User: The target is prefoldin subunit alpha, possibly just one domain of it. How does the starting minibinder sit on it?

Target: MSLGGGGQQQLQQLSQEIQAIEEEVEELEADVASLRQEQTEIEEAKEALDVLETGATVQVPLGGDAYVRAEVKDMDEVVVSLGGGYAAEQDSDAAASVLDEKKATIDGRIDDVQAEIADLSEEAEQLEQQAQQAQQQMMQQQMQAQQQPQDGEQ

Starting binder: PASFETRRAFRKFKRDLYRLLYEGGASPEDRERFNAQVEIFKKKGLSDEQIAKLRRIIERIFLQ

Co-folded model of the target and the binder:
């Protein structure tokens, strides 16, 4: 175990910061995956809107792999969440248009998250270079101490 | 330059602002609170570019 001075503490602080950034990137990458999955679900909802008709029998999941059969009451009253806790009733074509707008908003969200990942990756790279420089300085100090003469030199 | 804790708090605040931008939930009173937090980050040594980024996100939240 080294009792080392400021260089060892700097390397430990840089390593902790790099690790924190890497954890944050992982969280943001999971956010992107969740957003892309939401877009896939939106496409599946649009496909259902293309095939569902008023009066069709559907199976409504209750959870626990249990279902109840229900009849579609009115495809002119499709409910789509608008965000912020609000929802609107719309016909099937208008609902599909709202779903397209939600997908486009998610694209913008993904772009913002990916820009943040890029910023964090650049910061991590800079910190890695600082850690390499600190390690090189410690190696230079160690080499200078080994080169100092102790016994008579001619 | 800003400390490790300050930079981490900055990134968390920015993520919270993006959540509000896209999911809503900000009230008009929040604008003053967010601007005050931005000034705290400026005093703690965040760069002008980082501060400008926060201000742009806040503006986007309240333009809607």
């Amino acid at each position: 175990m080294s009792l080392g001075g400021g260089g060892q503490q700097q390397l430990q602080q840089l390593s902790q910061e790099i690790q924190a950034i890497e954890e944050e990137v992982e969280e943001l990458e999971a956010d992107v995956a969740s957003l892309r999955q939401e877009q896939t679900e939106i496409e599946e909802a649009k496909e259902a809107l293309d095939v569902l008709e008023t009066g069709a029998t559907v199976q409504v999941p209750l959870g626990g792999d249990a279902y109840v059969r229900a009849e579609v009451k009115d495809m002119d009253e499709v409910v789509v969440s608008l965000g912020g806790g609000y929802a609107a009733e719309q016909d099937s074509d208008a609902a599909a248009s709202v779903l397209d707008e939600k997908k486009a908003t998610i694209d913008g969200r993904i772009d913002d998250v990916q820009a943040e990942i890029a910023d964090l990756s650049e910061e991590a790279e800079q910190l890695e270079q600082q850690a390499q420089q600190a390690q090189q300085q410690m190696m230079q100090q160690q080499m200078q101490a080994q080169q100092q003469p102790q016994d008579g030199e001619q | 330059p800003a400390s490790f804790e300050t930079r981490r708090a900055f990134r968390k605040f920015k993520r919270d602002l993006y959540r509000l931008l896209y999911e809503g939930g900000a009230s008009p009173e929040d604008r003053e609170r967010f601007n005050a937090q931005v000034e705290i980050f400026k005093k703690k040594g965040l760069s002008d570019e980082q501060i400008a980024k926060l201000r742009r996100i806040i503006e986007r939240i309240f333009l809607q």

Reply: Binder helix 1 lies against a helical, mostly acidic surface. Its Arg7, Arg11, Lys14 and Arg15 pair with target carboxylates, while Phe4, Tyr18 and Tyr22 supply packing and Glu23 meets target Arg109. From binder helix 3, Lys53 and Arg60 add salt bridges. All structures and binding outcomes here are computed, not measured. This design is our first reference.

User: Would the E23M, K53T, R60H mutant bind better or worse than the reference?

Reply: Far worse, by prediction. In the reference, Glu23 pairs with target Arg109, Lys53 with target Glu116 and Asp119, and Arg60 with target Asp112. The mutant has no reliable pose. Losing these complementary charges is a likely cause, though their shares can't be separated.

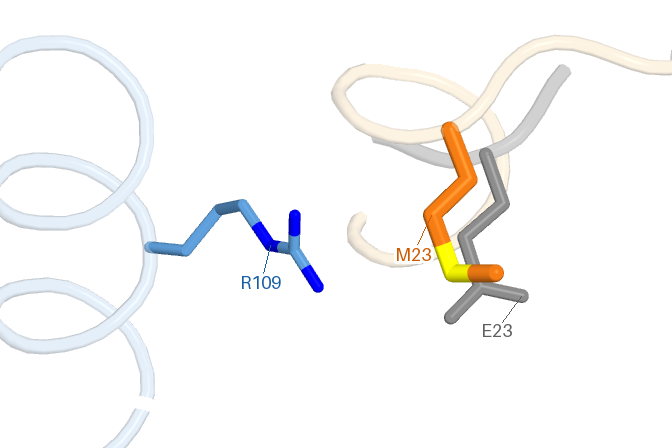
E23M beside target Arg109, with the old side chain gray, the new one orange and target residues blue. In every panel, a dashed line is a polar contact in that particular model; some don't hold up in repeat predictions, and the text doesn't count them.

User: Choose a label for Y18G with R31M: beneficial, detrimental or neutral.

Reply: Detrimental, as modelled. Tyr18 rests on target Asp112 and Glu116, whereas glycine offers only a backbone hydrogen bond to target Arg109. Binder Tyr22 gains packing on target Gly108, but Lys53 loses target Glu116. Binder position 31 makes no steady contact either way, so I suspect the missing side chain at 18.

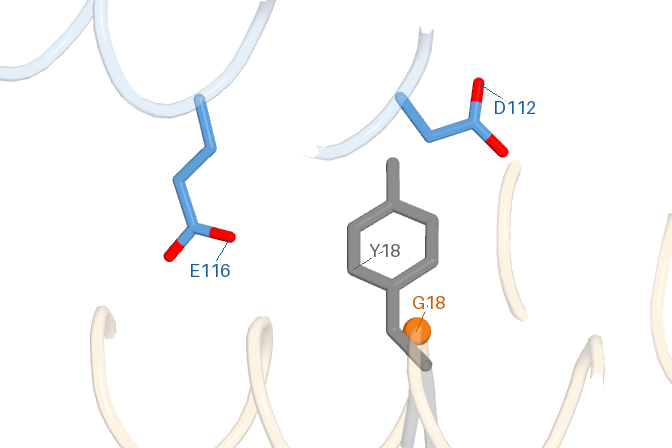
Y18G with target Asp112 and Glu116.

User: Does combining F4S, Y22E and K53N reduce affinity?

Reply: Yes, predicted affinity drops sharply. Phe4 had packed on target Glu17, Tyr22 on target Arg109 and Asp112, and Lys53 had supplied salt bridges. No dependable pose emerges. Stripping away aromatic rings and putting a negative charge near target Asp112 could both contribute.

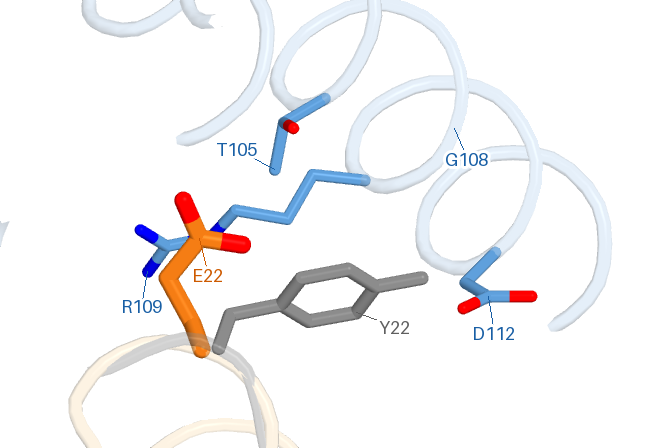
Y22E, overlaid on the earlier design's pose, with target Thr105, Gly108, Arg109 and Asp112.

User: Suppose R8Q, F10A and N35L go in. What happens to binding?

Reply: Predicted binding increases, and this mutant becomes the reference. None of the old residues steadily touches the target. Of the new ones, only Gln8 grazes it, at Ala20, so the contacts don't explain the gain.

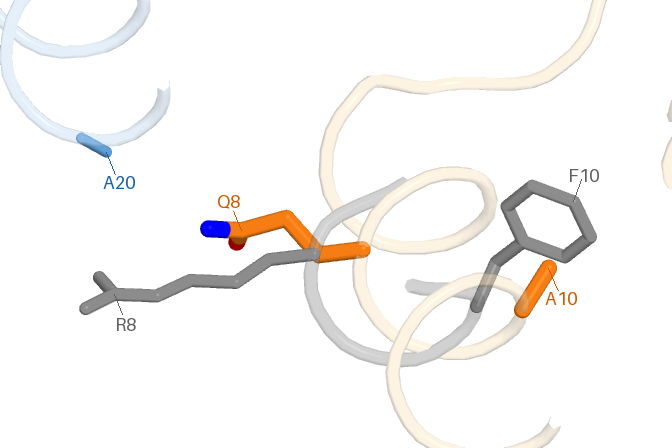
R8Q and F10A with target Ala20.

User: In your opinion, do F4M and Y18K push affinity up or down?

Reply: Down, and steeply, in the prediction. Phe4 covers target Glu17 and Ile21, while methionine lies on target Gln13 and Glu17. Tyr18 packs on target Asp112, but lysine only brushes that residue and target Glu116. Binder Arg11 picks up target Glu17 and Ile21, while Arg7 loses target Glu123 and Tyr22 loses target Thr105. Added positive charge apparently doesn't make up for the altered packing.

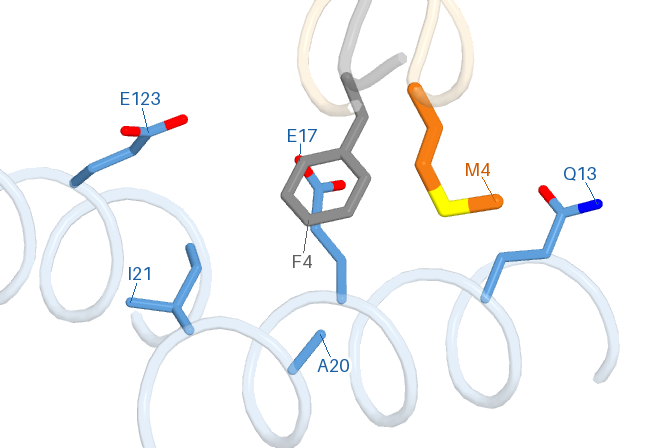
F4M with target Gln13, Glu17, Ala20, Ile21 and Glu123.

User: Would F4V, R11L and K53R together bind better or worse?

Reply: Much worse than the reference, according to the model. Val4 keeps target Glu17 but loses Ile21. Leu11 still packs on target Leu120, without arginine's salt bridges to target Glu24 and Glu123. Arg53 preserves the pairing with target Asp119. Elsewhere, the bridges from binder Lys14 to target Glu116 and binder Glu23 to target Arg109 disappear. No single change can be blamed.

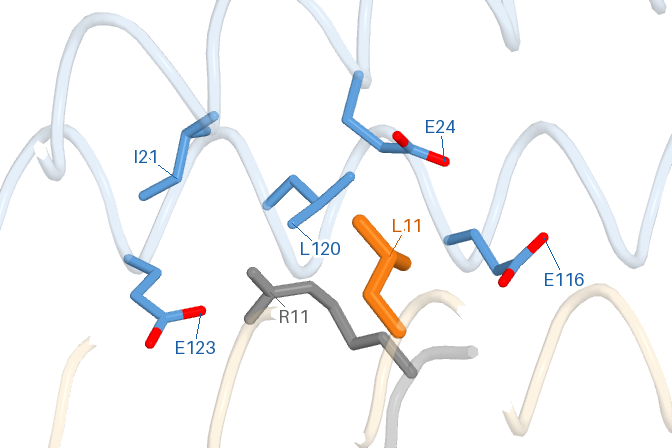
R11L with target Ile21, Glu24, Glu116, Leu120 and Glu123.

User: Is the set Y22Q, Q50S, K53N beneficial, detrimental or neutral?

Reply: Strongly detrimental, by prediction. Tyr22 had packed on target Thr105 and Arg109 and hydrogen-bonded to target Asp112. Lys53 had paired with target Asp119, which Gln50 only skimmed. The mutant's placement is uncertain. Glutamine can hydrogen-bond, but probably can't replace the ring's broad surface, and asparagine lacks lysine's charge.

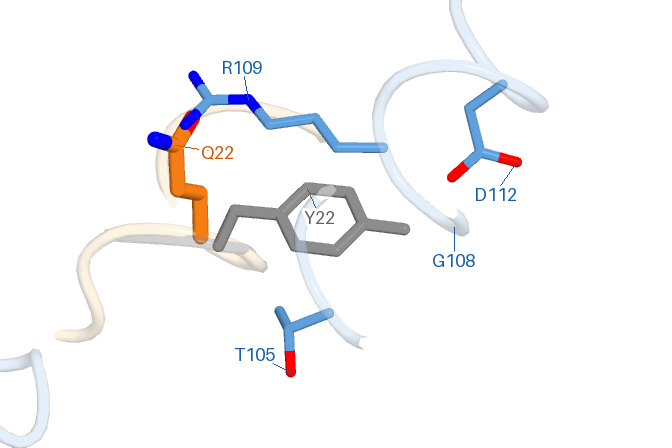
Y22Q, overlaid on the earlier design's pose, with target Thr105, Gly108, Arg109 and Asp112.

User: Do A10F, D16Y and Y18L reduce affinity?

Reply: Yes, they lower the computed affinity. Leu18 packs on target Asp112 as tyrosine does, and binder positions 10 and 16 have no steady target contact before or after. The contacts leave this loss unexplained.

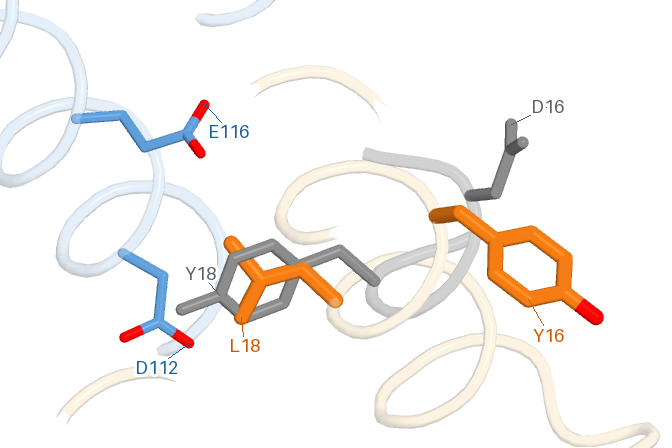
Y18L and D16Y with target Asp112 and Glu116.

User: What happens to binding with R11V and R19D?

Reply: It is predicted to increase, making this the new reference. Val11 packs on target Glu24, giving up arginine's salt bridges and its contact with target Leu120. Arg19 had no steady partner, but Asp19 pairs with target Arg109. Reversing the charge near this basic residue plausibly helps, though neither change is tested alone.

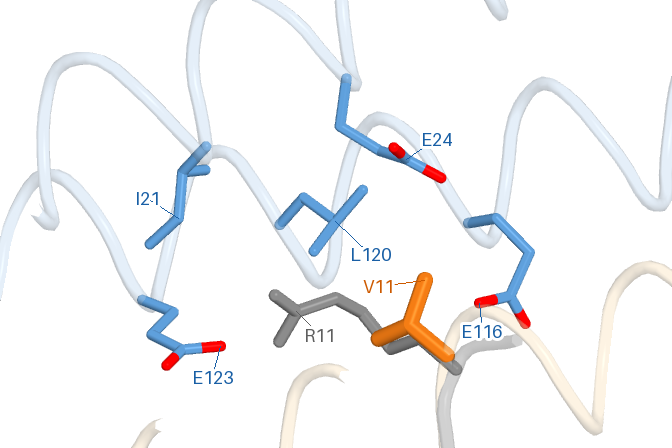
R11V with target Ile21, Glu24, Glu116, Leu120 and Glu123.

User: Do D19E and K53R move affinity up or down?

Reply: Far down, as modelled. Asp19 had paired with target Arg109 and Lys53 with target Asp119, and the mutant finds no convincing pose. Both charges are preserved, so side-chain length or shape may matter. Arg53 did reach target Asp119 in an earlier mutant, although that one also fared badly.

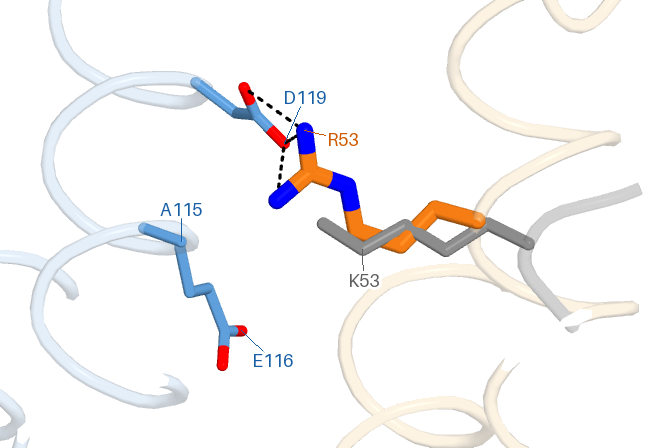
K53R with target Ala115, Glu116 and Asp119.

User: Would Y18L alone bind better or worse than the reference?

Reply: Better, by prediction, and it is carried forward. Leucine keeps tyrosine's packing on target Asp112 but lets go of Glu116. Binder Lys14 gains a salt bridge to target Asp119, and Tyr22 a hydrogen bond to the backbone of target Arg109, while Val11 and Arg15 lose target Glu24. The smaller side chain may let its neighbors settle. The earlier loss with Y18L may therefore reflect its companion changes or the different background.

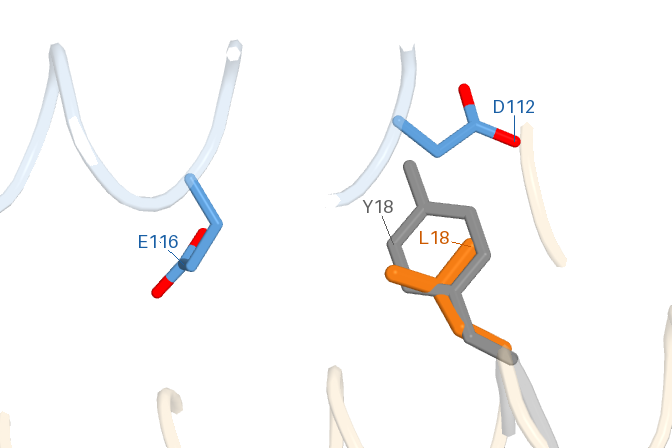
Y18L with target Asp112 and Glu116.

User: Which label fits L18M, Y22L and R60H: beneficial, detrimental or neutral?

Reply: Heavily detrimental, in the prediction. In the reference, Leu18, Tyr22 and Arg60 all meet target Asp112. Tyr22 also lies across target Thr105, Gly108 and Arg109, hydrogen-bonding to Asp112 and the nearby backbone. The mutant has no trustworthy pose, perhaps because leucine lacks the hydroxyl and histidine is mostly uncharged.

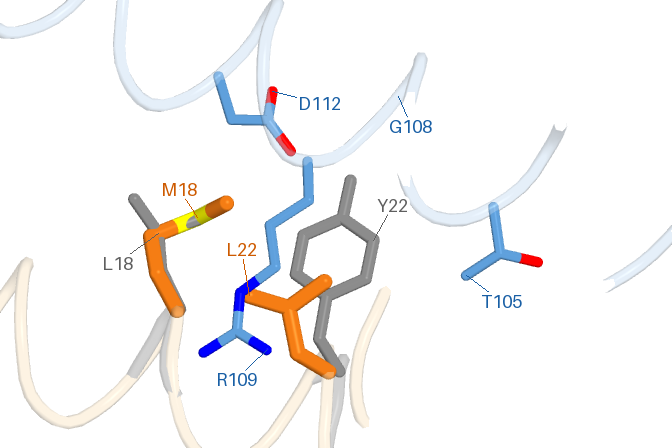
Y22L and L18M, overlaid on the earlier design's pose, with target Thr105, Gly108, Arg109 and Asp112.

User: Does Y22M with K53A reduce affinity?

Reply: Yes, greatly, according to the model, which can't place this mutant with confidence. Methionine can't reproduce tyrosine's hydrogen bond to target Asp112, and alanine can't form lysine's salt bridge to target Asp119. Either loss could be responsible.

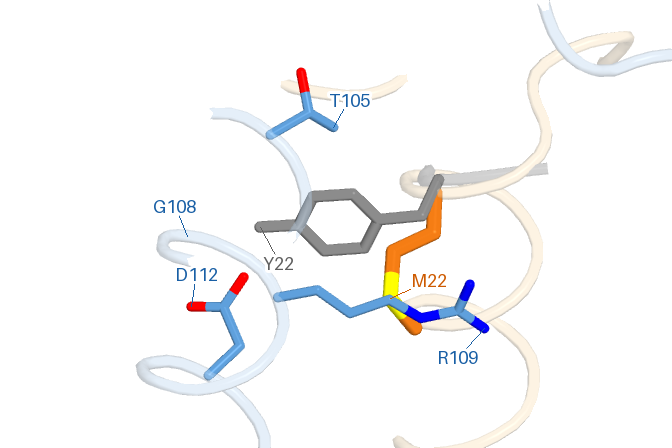
Y22M, overlaid on the earlier design's pose, with target Thr105, Gly108, Arg109 and Asp112.

User: Say we introduce only F4I. What happens to binding?

Reply: Predicted binding decreases. Phe4 spans target Glu17, Ala20 and Ile21, whereas isoleucine sits on target Gln16 and Glu17. Binder Arg7 gains target Ile21 and Glu24 but stops packing on Glu123, and Val11 regains target Glu24. Binder Gln8 loses its hydrogen bond to target Glu24, and Lys14 its bridge to target Asp119. The ring seems to hold this end of the helix on a small nonpolar patch.

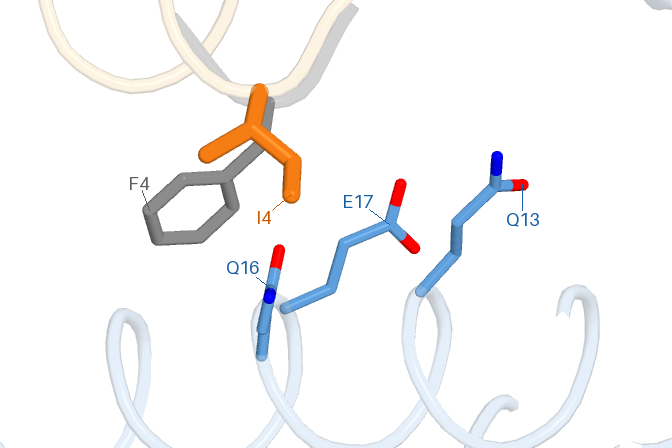
F4I, with the old binder overlaid on the new pose, beside target Gln13, Gln16 and Glu17.

User: What's your view on R60Q: affinity up or down?

Reply: Down, as computed. Arg60 forms a salt bridge with target Asp112, while the shorter, neutral glutamine finds no steady partner. Binder Val11 gains target Glu24, but Tyr22 loses its hydrogen bond to the backbone of target Arg109. As a lone change, this suggests the arginine's charge and reach are useful.

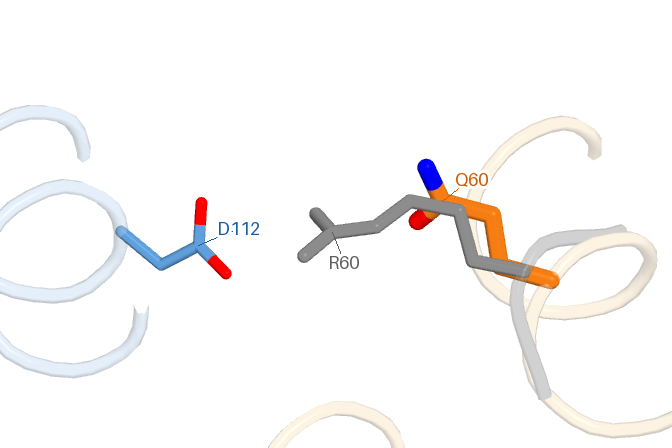
R60Q with target Asp112.

User: Would F4M, R15I and L21G bind better or worse?

Reply: Far worse than the reference, by prediction. Met4 keeps target Glu17 but loses Ala20 and Ile21. Ile15 packs on target Leu28 and Glu116, without arginine's bridges to target Glu27 and Asp31. Gly21 drops leucine's faint touch on target Asp112 and may loosen the helix. Binder Lys14 also loses target Asp119, and both Tyr22 and Glu23 lose some hold on target Arg109. The damage looks widely spread.

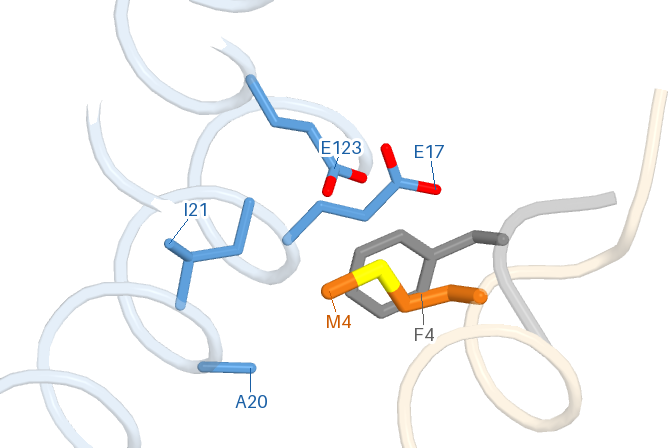
F4M with target Glu17, Ala20, Ile21 and Glu123.

User: Are R7P, D19G and E23R beneficial, detrimental or neutral?

Reply: Severely detrimental, as modelled, with no reliable pose. Arg7 had paired with target Glu123, and both Asp19 and Glu23 with target Arg109. Proline and glycine tend to destabilize helices, and an arginine at 23 would likely repel target Arg109.

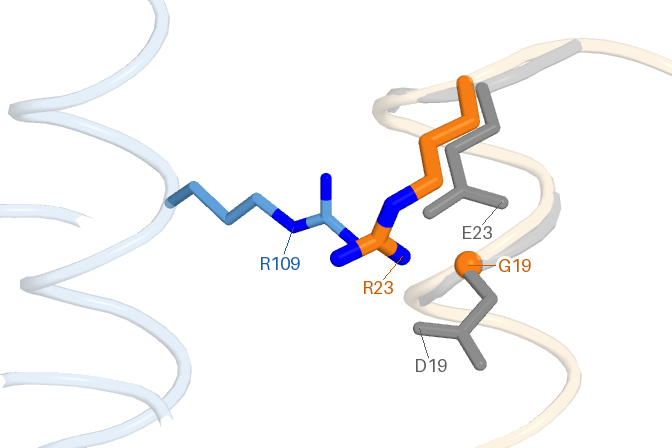
E23R and D19G, overlaid on the earlier design's pose, with target Arg109.

User: Which design comes out best, and what does this target want from a binder?

Reply: The best carries R8Q, F10A, R11V, Y18L, R19D and N35L. It is predicted to bind far better than the start, with a confidently modelled interface.

Final binder: PASFETRQAAVKFKRDLLDLLYEGGASPEDRERFLAQVEIFKKKGLSDEQIAKLRRIIERIFLQ

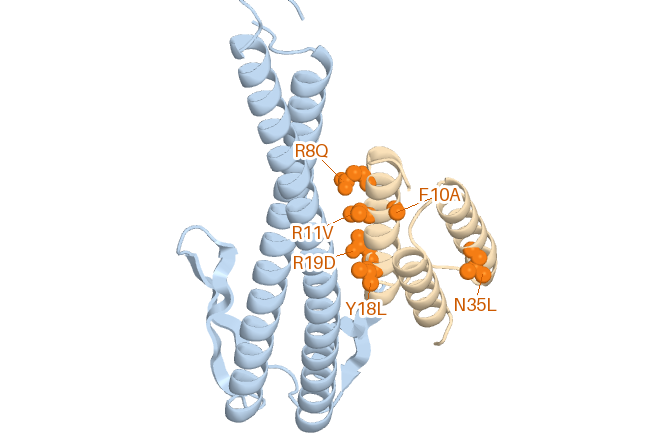
The final complex, with the target pale blue, the binder pale orange and side chains that differ from the start as orange spheres.

The predictions favor an aromatic anchor toward each end of binder helix 1: Phe4 on target Glu17, Ala20 and Ile21, and Tyr22 on target Thr105, Gly108, Arg109 and Asp112. Between them, modest nonpolar side chains fit, with Val11 on target Leu120 and Leu18 on target Asp112, while binder Gln8 hydrogen-bonds to target Glu24.

They also favor locally matched charges. Binder Arg7 meets target Glu123, Lys14 meets target Glu116 and Asp119, Arg15 meets target Glu27 and Asp31, Lys53 meets target Asp119, and Arg60 meets target Asp112. Target Arg109 calls for acids, supplied by binder Asp19 and Glu23.

Lone changes support Phe4, Leu18 and Arg60 most directly, while the rest relies on contacts and combined changes. The predictions argue against replacing either aromatic anchor, neutralizing binder positions 53 or 60, putting positive charge near target Arg109, or adding glycine or proline to the binding helix.